# Nanobody variants against flagellar protein FliT

The target is flagellar protein FliT from Bacillaceae: MSSIQDLLLCNGDLLQMLRKGLPEDEKREAYLADINKLLDKRNTVLMNVDFSDGSVQQQKEQLIREDAEIRKLMADQQNTIKEDIKRLKAQRQKKRQYANPYQSLAQQDGIFYDKRK

The starting nanobody, numbered sequentially rather than by an antibody scheme: EVQLVESGGGVVQPGGSLRLSCAASGFSIRLQGLYWYRQAAGIERELIASIDSIGDTDYVDSVKGRFTISRDNSENTMYLQMNSLRAEDTGLYYCAAAVGILRLGGGYAKIYWGQGTLVTVSS

The two are predicted to dock like this:
Amino acid sequence: MSSIQDLLLCNGDLLQMLRKGLPEDEKREAYLADINKLLDKRNTVLMNVDFSDGSVQQQKEQLIREDAEIRKLMADQQNTIKEDIKRLKAQRQKKRQYANPYQSLAQQDGIFYDKRK
Amino acid sequence: EVQLVESGGGVVQPGGSLRLSCAASGFSIRLQGLYWYRQAAGIERELIASIDSIGDTDYVDSVKGRFTISRDNSENTMYLQMNSLRAEDTGLYYCAAAVGILRLGGGYAKIYWGQGTLVTVSS
Repeated sequence: MSSIQDLLLCNGDLLQMLRKGLPEDEKREAYLADINKLLDKRNTVLMNVDFSDGSVQQQKEQLIREDAEIRKLMADQQNTIKEDIKRLKAQRQKKRQYANPYQSLAQQDGIFYDKRK
Repeated sequence: EVQLVESGGGVVQPGGSLRLSCAASGFSIRLQGLYWYRQAAGIERELIASIDSIGDTDYVDSVKGRFTISRDNSENTMYLQMNSLRAEDTGLYYCAAAVGILRLGGGYAKIYWGQGTLVTVSS
């Protein structure tokens, strides 16, 4: 099975989930775990894809289009998470003393740097 | 074998310009996030510029307006155009590639690093 076909399958699975949208309730944590598991698999497969191979041009064009859509949907959902963190900060004095894991997300998007040590 | 090789560093006077290149081999940059880091003596390596697979860029404030990151997917190469260089820009400049797409909601990516190219800004 070619790495291109494996990547097409990963893209399909990711898009199916991303197009459903970011859930609001207790389902969000499971959704994030599932998306990130698919991303980990995709990232592993991606390192084996040879985009210089001209023999599968239509599949490469599909991969490029799907990557762009995945990135757009991911960016939109990451922005939603960031905005949710801002709203929780604004409500801080009314109700809670915090332990919101979403506060660390702002350091890992946009101008990301490697925190895996 | 995955490699990133920087070039274009050198000695330049304040106010001068340099263009750094980062040539990738062993993988395609087309669907990867790409980054420039710099490291001055005694300081931790800092991210200064990023460009994603669709061309969206970001910069730290200290280089915004002076540095421009770009990518050429057909040449498998990334660039950093550095203008209006200052003494504090002196350091080792590393290119980096993050595998694929960053995790949603937090986390880290596998990053490949170049060996660095030295930029010295001195009068």

All structures and outcomes described here are computational predictions, and no binding has been measured.

## Ser50Gly

Ser50Gly, in CDR2, ranks worse than the starting design, which remains the incumbent. The serine has no persistent contact with FliT, yet the mutant cannot be placed reliably on the target. The contacts do not explain this result.

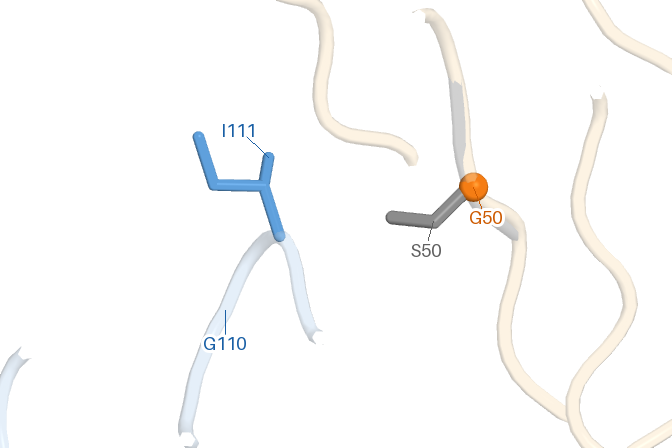
Ser50Gly laid onto the earlier pose, with the old side chain in gray, the new residue in orange and target Gly110 and Ile111 in blue. Throughout, dashed lines are the polar contacts of just the one model drawn; the discussion ignores those that don't recur across predictions.

## Gly105Lys

The CDR3 edit Gly105Lys is predicted to bind worse. In the incumbent, the glycine backbone hydrogen-bonds to target Gln78, whereas the mutant has no well-defined binding mode. A long, positively charged side chain may be hard to accommodate in this part of the loop.

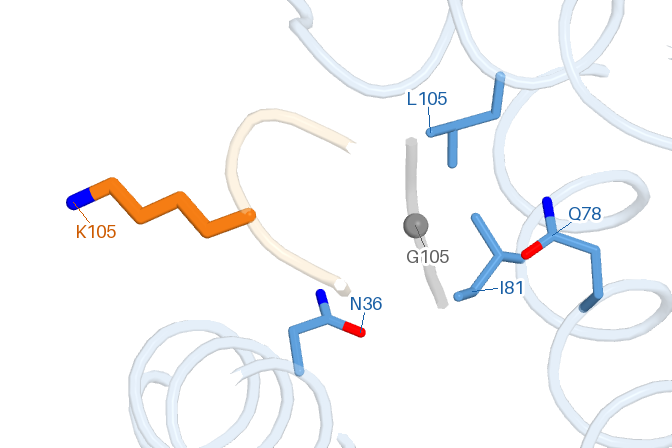
Gly105Lys laid onto the earlier pose, with target Asn36, Gln78 and Ile81.

## Leu102Thr + Arg103Glu

Leu102Thr + Arg103Glu, in CDR3, is computed to be unfavorable. Binder Leu102 originally rests against target Phe112, while Arg103 contacts target Asn36 and forms a salt bridge with Asp40. The mutant's placement is uncertain. Glutamate could repel Asp40, and threonine offers less nonpolar surface, but the two effects cannot be separated.

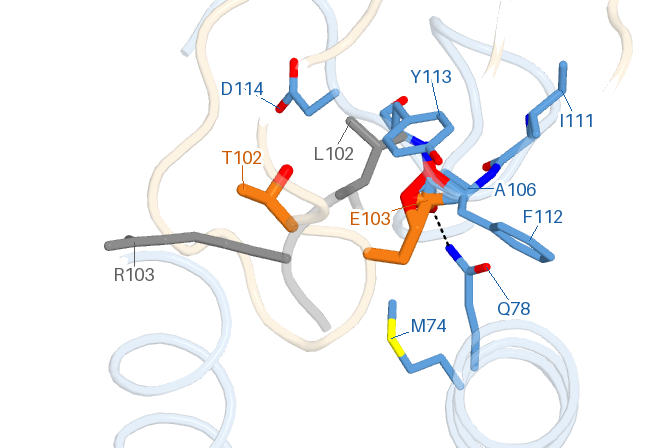
Leu102Thr + Arg103Glu, with target Met74, Gln78 and Phe112.

## Arg103Pro

Arg103Pro ranks far better and becomes the incumbent. The salt bridge to target Asp40 disappears, the binder shifts, and proline only grazes target Asn36, Leu39, Met74 and Gln78. Such light contacts do not account for so large a gain. Proline restricts the backbone, so it may favor a CDR3 shape that suits these helices.

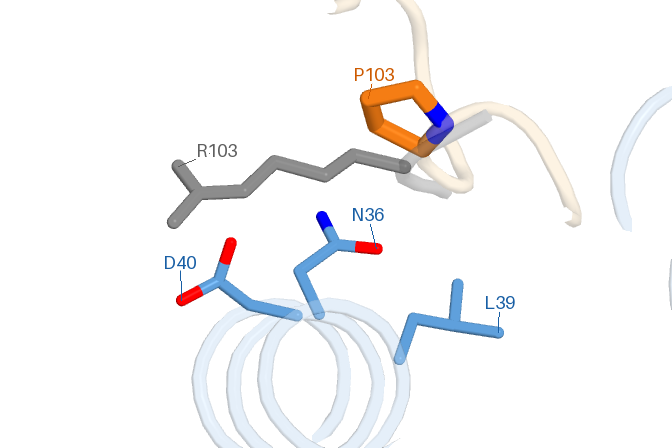
Arg103Pro, with target Asn36, Leu39 and Asp40.

## Leu104Phe

By the score, the CDR3 mutant Leu104Phe is far inferior to the new incumbent. Leucine sits among target Leu32, Ile35, Met74, Gln77, Gln78 and Ile81, with its backbone hydrogen-bonded to Asn36. Phenylalanine yields no dependable pose. Although it is also hydrophobic, its larger, flat ring may fit poorly as this version of the loop presents it.

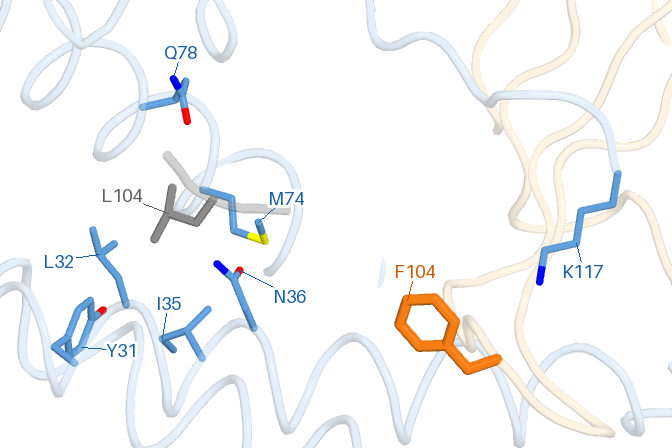
Leu104Phe laid onto the earlier pose, with target Leu32, Ile35, Met74 and Gln78.

## Leu31His + Leu102Phe

Leu31His + Leu102Phe, spanning CDR1 and CDR3, is predicted to bind far worse. Binder Leu31 lies against target Leu46, Phe51, Ile64 and Asp67 and makes a backbone hydrogen bond to Arg71, while Leu102 only brushes Leu39 and Met74. The mutant complex is too uncertain to interpret. A polar histidine in a largely hydrophobic patch is a plausible liability, though either edit could be responsible.

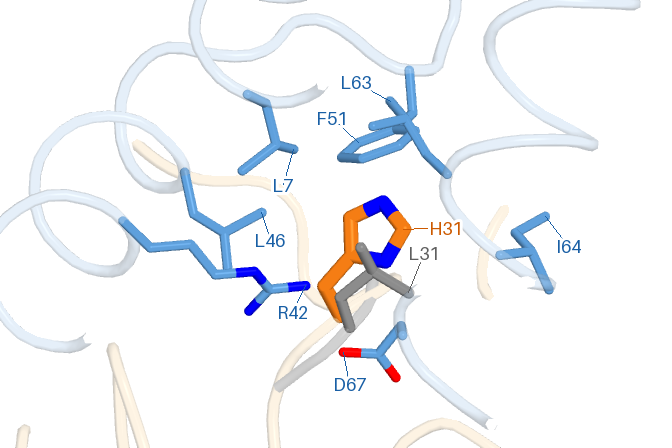
Leu31His laid onto the earlier pose, with target Leu46, Phe51, Ile64 and Asp67.

## Ala109Ile

Ala109Ile, in CDR3, is computed to be strongly unfavorable. Alanine makes only glancing contact with target Tyr113, and with isoleucine the binder has no reliable placement. That contact explains little, although the bulkier, branched side chain might disturb the loop's own conformation.

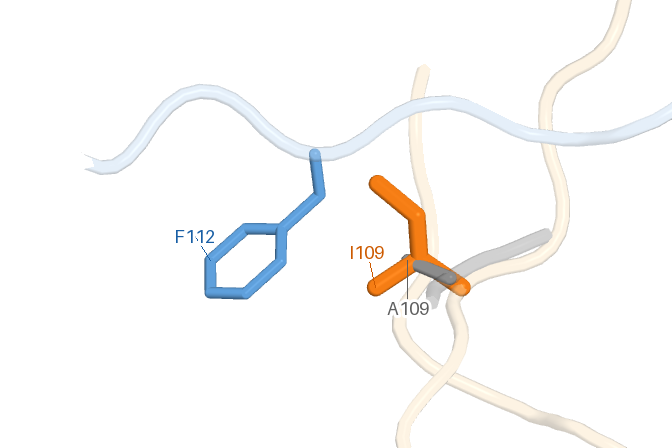
Ala109Ile laid onto the earlier pose, with target Phe112.

## Leu104Asp

The Leu104Asp mutant ranks far worse. It removes the leucine nestled against target Leu32, Ile35, Met74 and Ile81, and no convincing complex results. Burying a carboxylate among nonpolar side chains strips away its water without supplying a compensating charge, which probably makes aspartate unsuitable here.

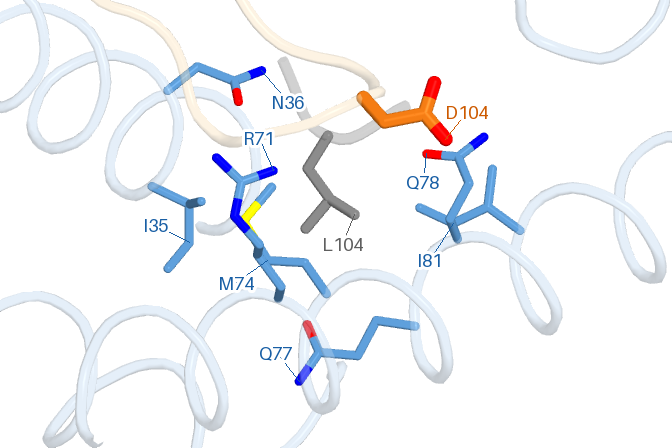
Leu104Asp laid onto the earlier pose, with target Ile35, Met74, Gln78 and Ile81.

## Arg30Phe

Arg30Phe, in CDR1, is predicted to bind better and joins Pro103 in the incumbent. Phenylalanine keeps the arginine's contacts with target Phe51 and Ile64 and adds Lys60 and Leu63. An aromatic ring likely suits this mostly nonpolar surface better than a positive charge does, especially near a lysine.

The binder also moves. Its Ser28 now meets target Phe51, its Leu31 exchanges Phe51 for Leu63, and its Val99 loses a backbone hydrogen bond to Asn43.

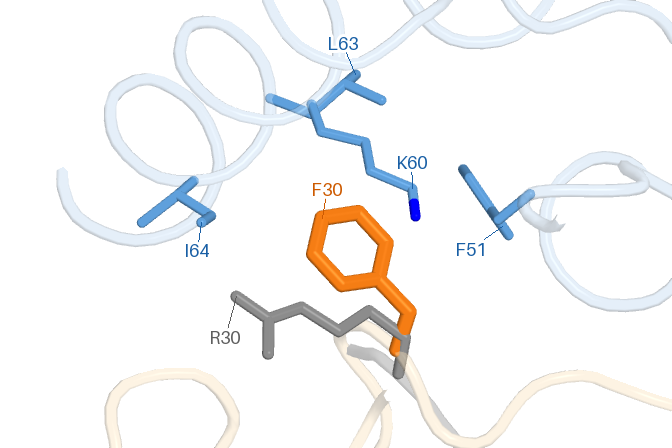
Arg30Phe, with target Phe51, Lys60, Leu63 and Ile64.

## Leu31His

On its own, Leu31His is far inferior by the score. The incumbent's leucine contacts target Leu46, Leu63, Ile64 and Asp67, with a backbone hydrogen bond to Arg71, whereas histidine leaves the binding mode unresolved. This edit is therefore harmful even without Leu102Phe, consistent with a need for aliphatic packing at position 31.

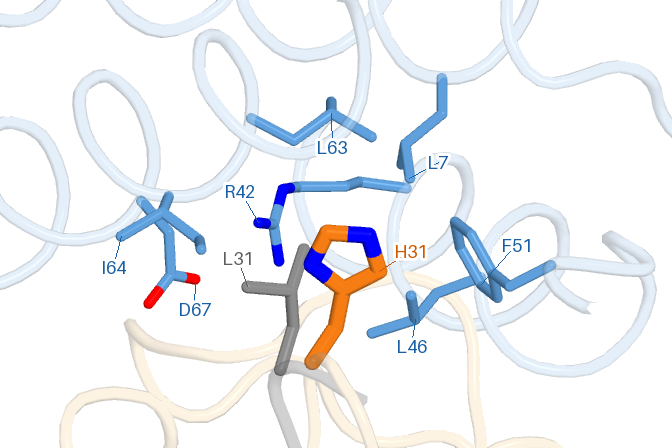
Leu31His laid onto the earlier pose, with target Leu46, Leu63, Ile64 and Asp67.

## Lys110Gln

Lys110Gln, in CDR3, ranks about the same, and the incumbent is retained. Lysine lies against target Lys115, while glutamine finds no lasting partner. This contact with the target's C-terminal end appears to contribute little.

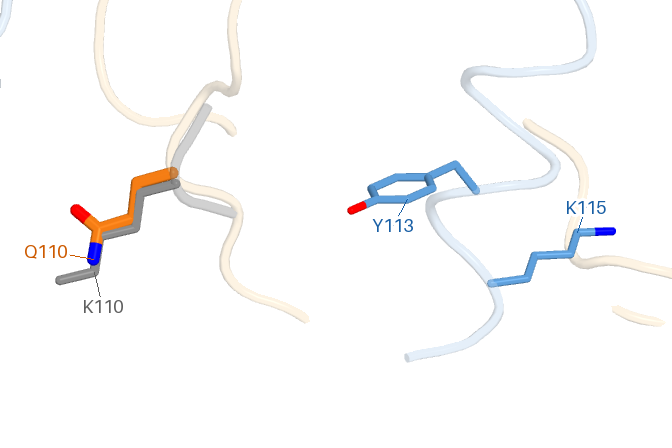
Lys110Gln, with target Tyr113 and Lys115.

## Leu31Glu

Leu31Glu is computed to be highly unfavorable. The leucine's fit against target Leu46, Leu63 and Ile64 gives way to a complex with no trustworthy pose. Like histidine, glutamate brings polarity to a hydrophobic patch, the likely common cause, and it may additionally be repelled by target Asp67.

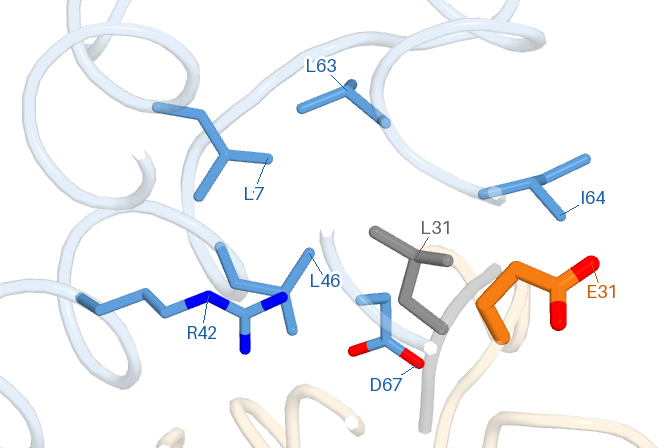
Leu31Glu laid onto the earlier pose, with target Leu46, Leu63, Ile64 and Asp67.

## Ser53Arg + Ile54Tyr

The CDR2 pair Ser53Arg + Ile54Tyr is predicted to bind worse. Serine hydrogen-bonds to target Asp67, whereas arginine lies against target Arg71, bringing like charges together. Tyrosine makes fuller contact with target Ile64 and Ala68 than isoleucine does, and hydrogen-bonds to Asp67 and the Ala68 backbone.

Elsewhere, binder Leu31 loses its contact with target Leu63 and its backbone bond to Arg71, and binder Gln32 leaves Leu46. Repulsion and loosened CDR1 packing may outweigh what the tyrosine adds.

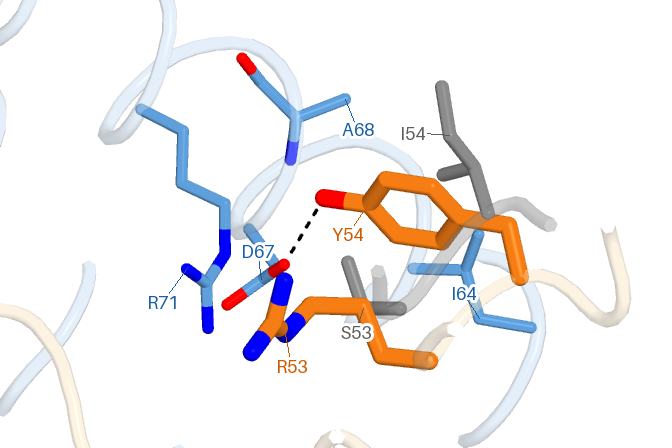
Ser53Arg + Ile54Tyr, with target Ile64, Asp67, Ala68 and Arg71.

## Val99Trp

With Val99Trp in CDR3, the design ranks worse. Valine contacts target Asn43 and Met47, while tryptophan contacts Leu46 and Met47 in a shifted pose. Binder Phe27 separates from Met47, and binder Leu31 and Gln32 both separate from Leu46. The large indole seems to claim this surface at the expense of CDR1.

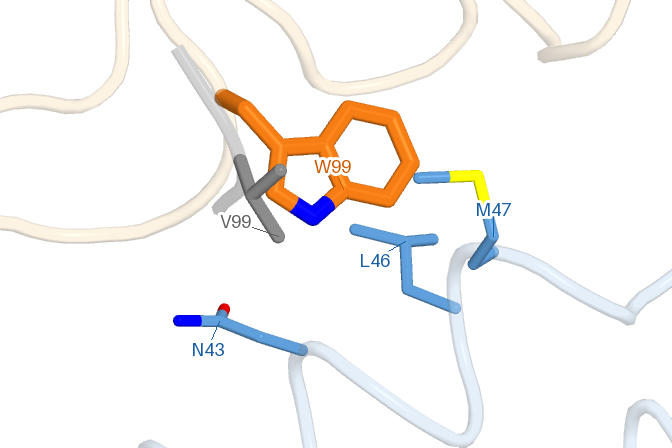
Val99Trp, with target Asn43, Leu46 and Met47.

## Phe27Val + Phe30Trp + Ser53Asp

Phe27Val + Phe30Trp + Ser53Asp, across CDR1 and CDR2, is far inferior by the score. In the incumbent, Phe27 covers target Met47, Phe30 occupies the patch around Phe51, and Ser53 bonds to Asp67. The mutant cannot be positioned with confidence. Reduced packing at 27, crowding at 30 and repulsion between aspartates are all possible, and none is isolated.

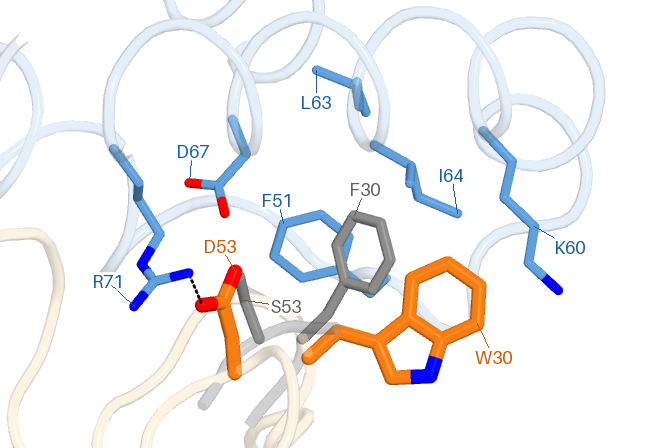
Phe30Trp and Ser53Asp, with target Phe51, Leu63, Ile64 and Asp67.

## Tyr108Leu + Lys110Phe

Tyr108Leu + Lys110Phe, in CDR3, is computed to be unfavorable. Tyrosine hydrogen-bonds to target Gln108 and rests on target Ile111, and lysine contacts target Lys115. Neither replacement holds a contact. Since Lys110Gln gives up Lys115 with little effect, losing the tyrosine may matter more, although phenylalanine could carry its own cost.

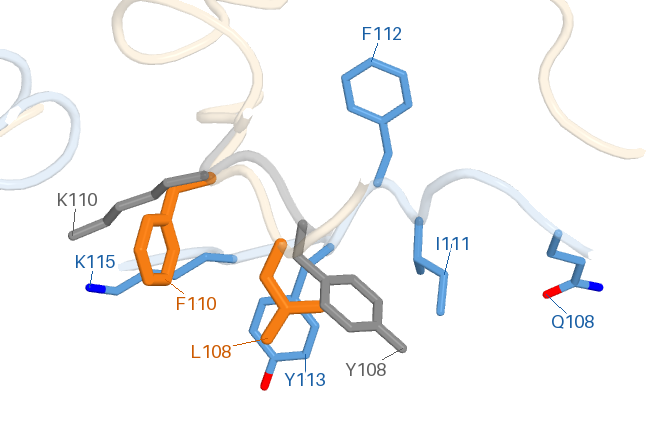
Tyr108Leu + Lys110Phe, with target Gln108, Ile111 and Lys115.

## Leu102Pro + Leu104Phe

The CDR3 mutant Leu102Pro + Leu104Phe is superior by the score, and both edits pass into the incumbent. Like the leucine it replaces, Pro102 only skims target Leu39 and Met74, now brushing Arg71 too. Phe104 retains target Leu32, Ile35, Met74 and Gln78 and the backbone bond to Asn36, but gives up Gln77 and Ile81. Binder Pro103 settles against Asn36, while Gly105 loses its bond to Gln78.

Leu104Phe alone ranks far worse in an earlier background, so context matters. Consecutive prolines may orient the ring more suitably, but Leu102Pro is not tested alone and the background now also includes Phe30.

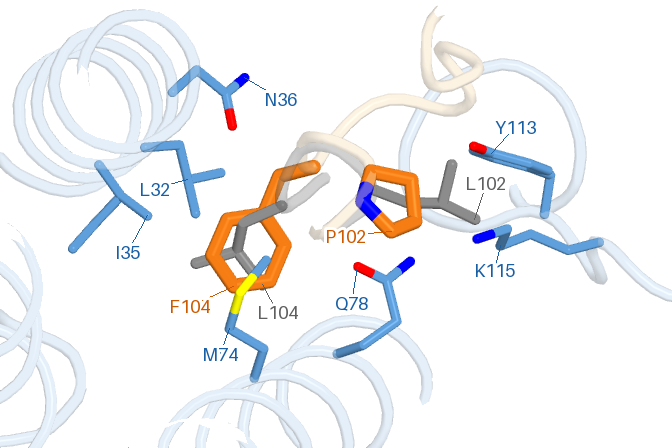
Leu102Pro + Leu104Phe, with target Leu32, Ile35, Asn36, Met74 and Gln78.

## Phe27Val + Ser53Ile

Phe27Val + Ser53Ile is predicted to bind worse. Valine still reaches target Met47, while isoleucine trades the serine's hydrogen bond to Asp67 for packing against Ile64 and Asp67. Binder Gln32 also loses target Leu46. The missing hydrogen bond, the smaller side chain at 27, or both may underlie the decline.

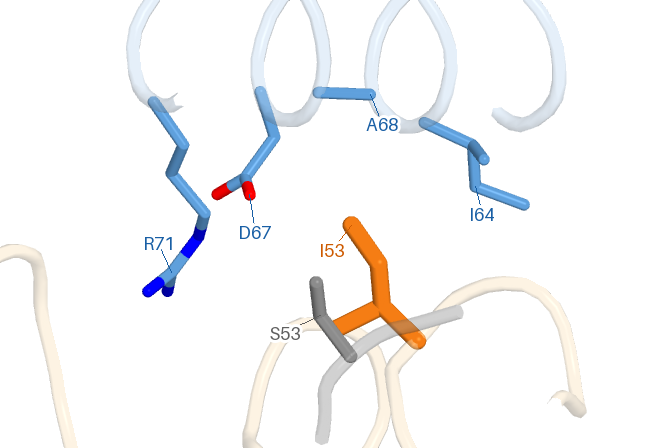
Ser53Ile, with target Ile64, Asp67, Ala68 and Arg71.

## Gly33Asp + Pro103Arg + Gly105Tyr

Gly33Asp + Pro103Arg + Gly105Tyr ranks better and becomes the incumbent. Neither glycine has a stable target contact beforehand. In CDR1, Asp33 now forms a salt bridge with target Arg71. In CDR3, Tyr105 lies against target Leu32, and Arg103 keeps the Asn36 contact while restoring the salt bridge to Asp40. Binder Phe104 gains target Leu18, and Ile101 gains Arg42 but loses its backbone bond to Asn43.

Complementary charges and added packing plausibly help, though no single edit can be credited. Arginine's return does not show that it beats proline at 103. Pro102 may now provide the backbone restraint attributed earlier to Pro103.

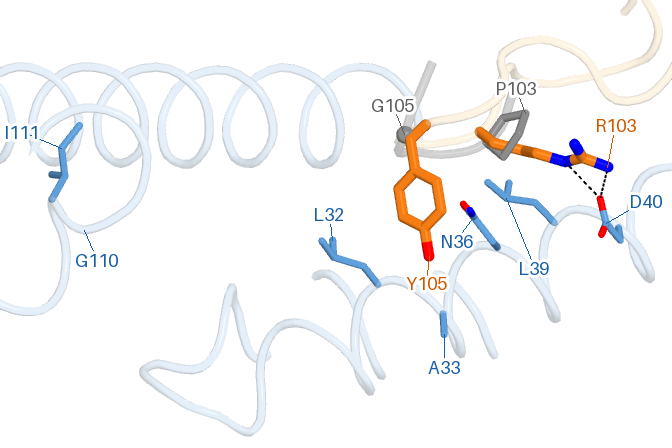
Pro103Arg and Gly105Tyr, with target Leu32, Asn36 and Asp40.

## Arg30Phe + Gly33Asp + Leu102Pro + Leu104Phe + Gly105Tyr

The best design overall carries these five net edits, ranks far better than the start and has a confidently predicted interface.

Its sequence is: EVQLVESGGGVVQPGGSLRLSCAASGFSIFLQDLYWYRQAAGIERELIASIDSIGDTDYVDSVKGRFTISRDNSENTMYLQMNSLRAEDTGLYYCAAAVGIPRFYGGYAKIYWGQGTLVTVSS

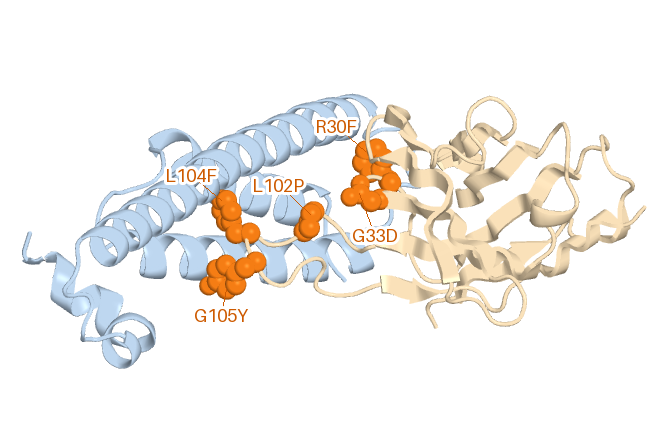
The final complex, with the target in pale blue, the binder in pale orange and side chains that differ from the start as orange spheres.

The predictions favor a binder that covers two largely hydrophobic patches on FliT. In CDR1, an aromatic Phe30 and an aliphatic Leu31 engage target Leu46, Phe51, Leu63 and Ile64. In CDR3, a hydrophobic residue at 104 meets target Leu32, Ile35 and Met74, with phenylalanine favored only in designs containing Pro102. Between the patches, binder Ile101 lies against target Leu39, Ile70 and Met74, while binder Phe27, Val99 and Tyr112 gather around Met47.

The favored design also matches the target's charged residues, pairing binder Asp33 with Arg71, Arg103 with Asp40, and the small hydroxyl side chain of Ser53 with Asp67. The separate value of these pairings is unresolved, and the result for proline at 103 suggests that loop shape can outweigh a salt bridge.

The predictions disfavor polar or charged residues at binder position 31, aspartate at 104, lysine at 105, glycine at 50, and added bulk at 99 or 109. Combinations that risk placing like charges beside target Asp40, Asp67 or Arg71 also rank worse, as do mutants that gain local contacts while dislodging CDR1.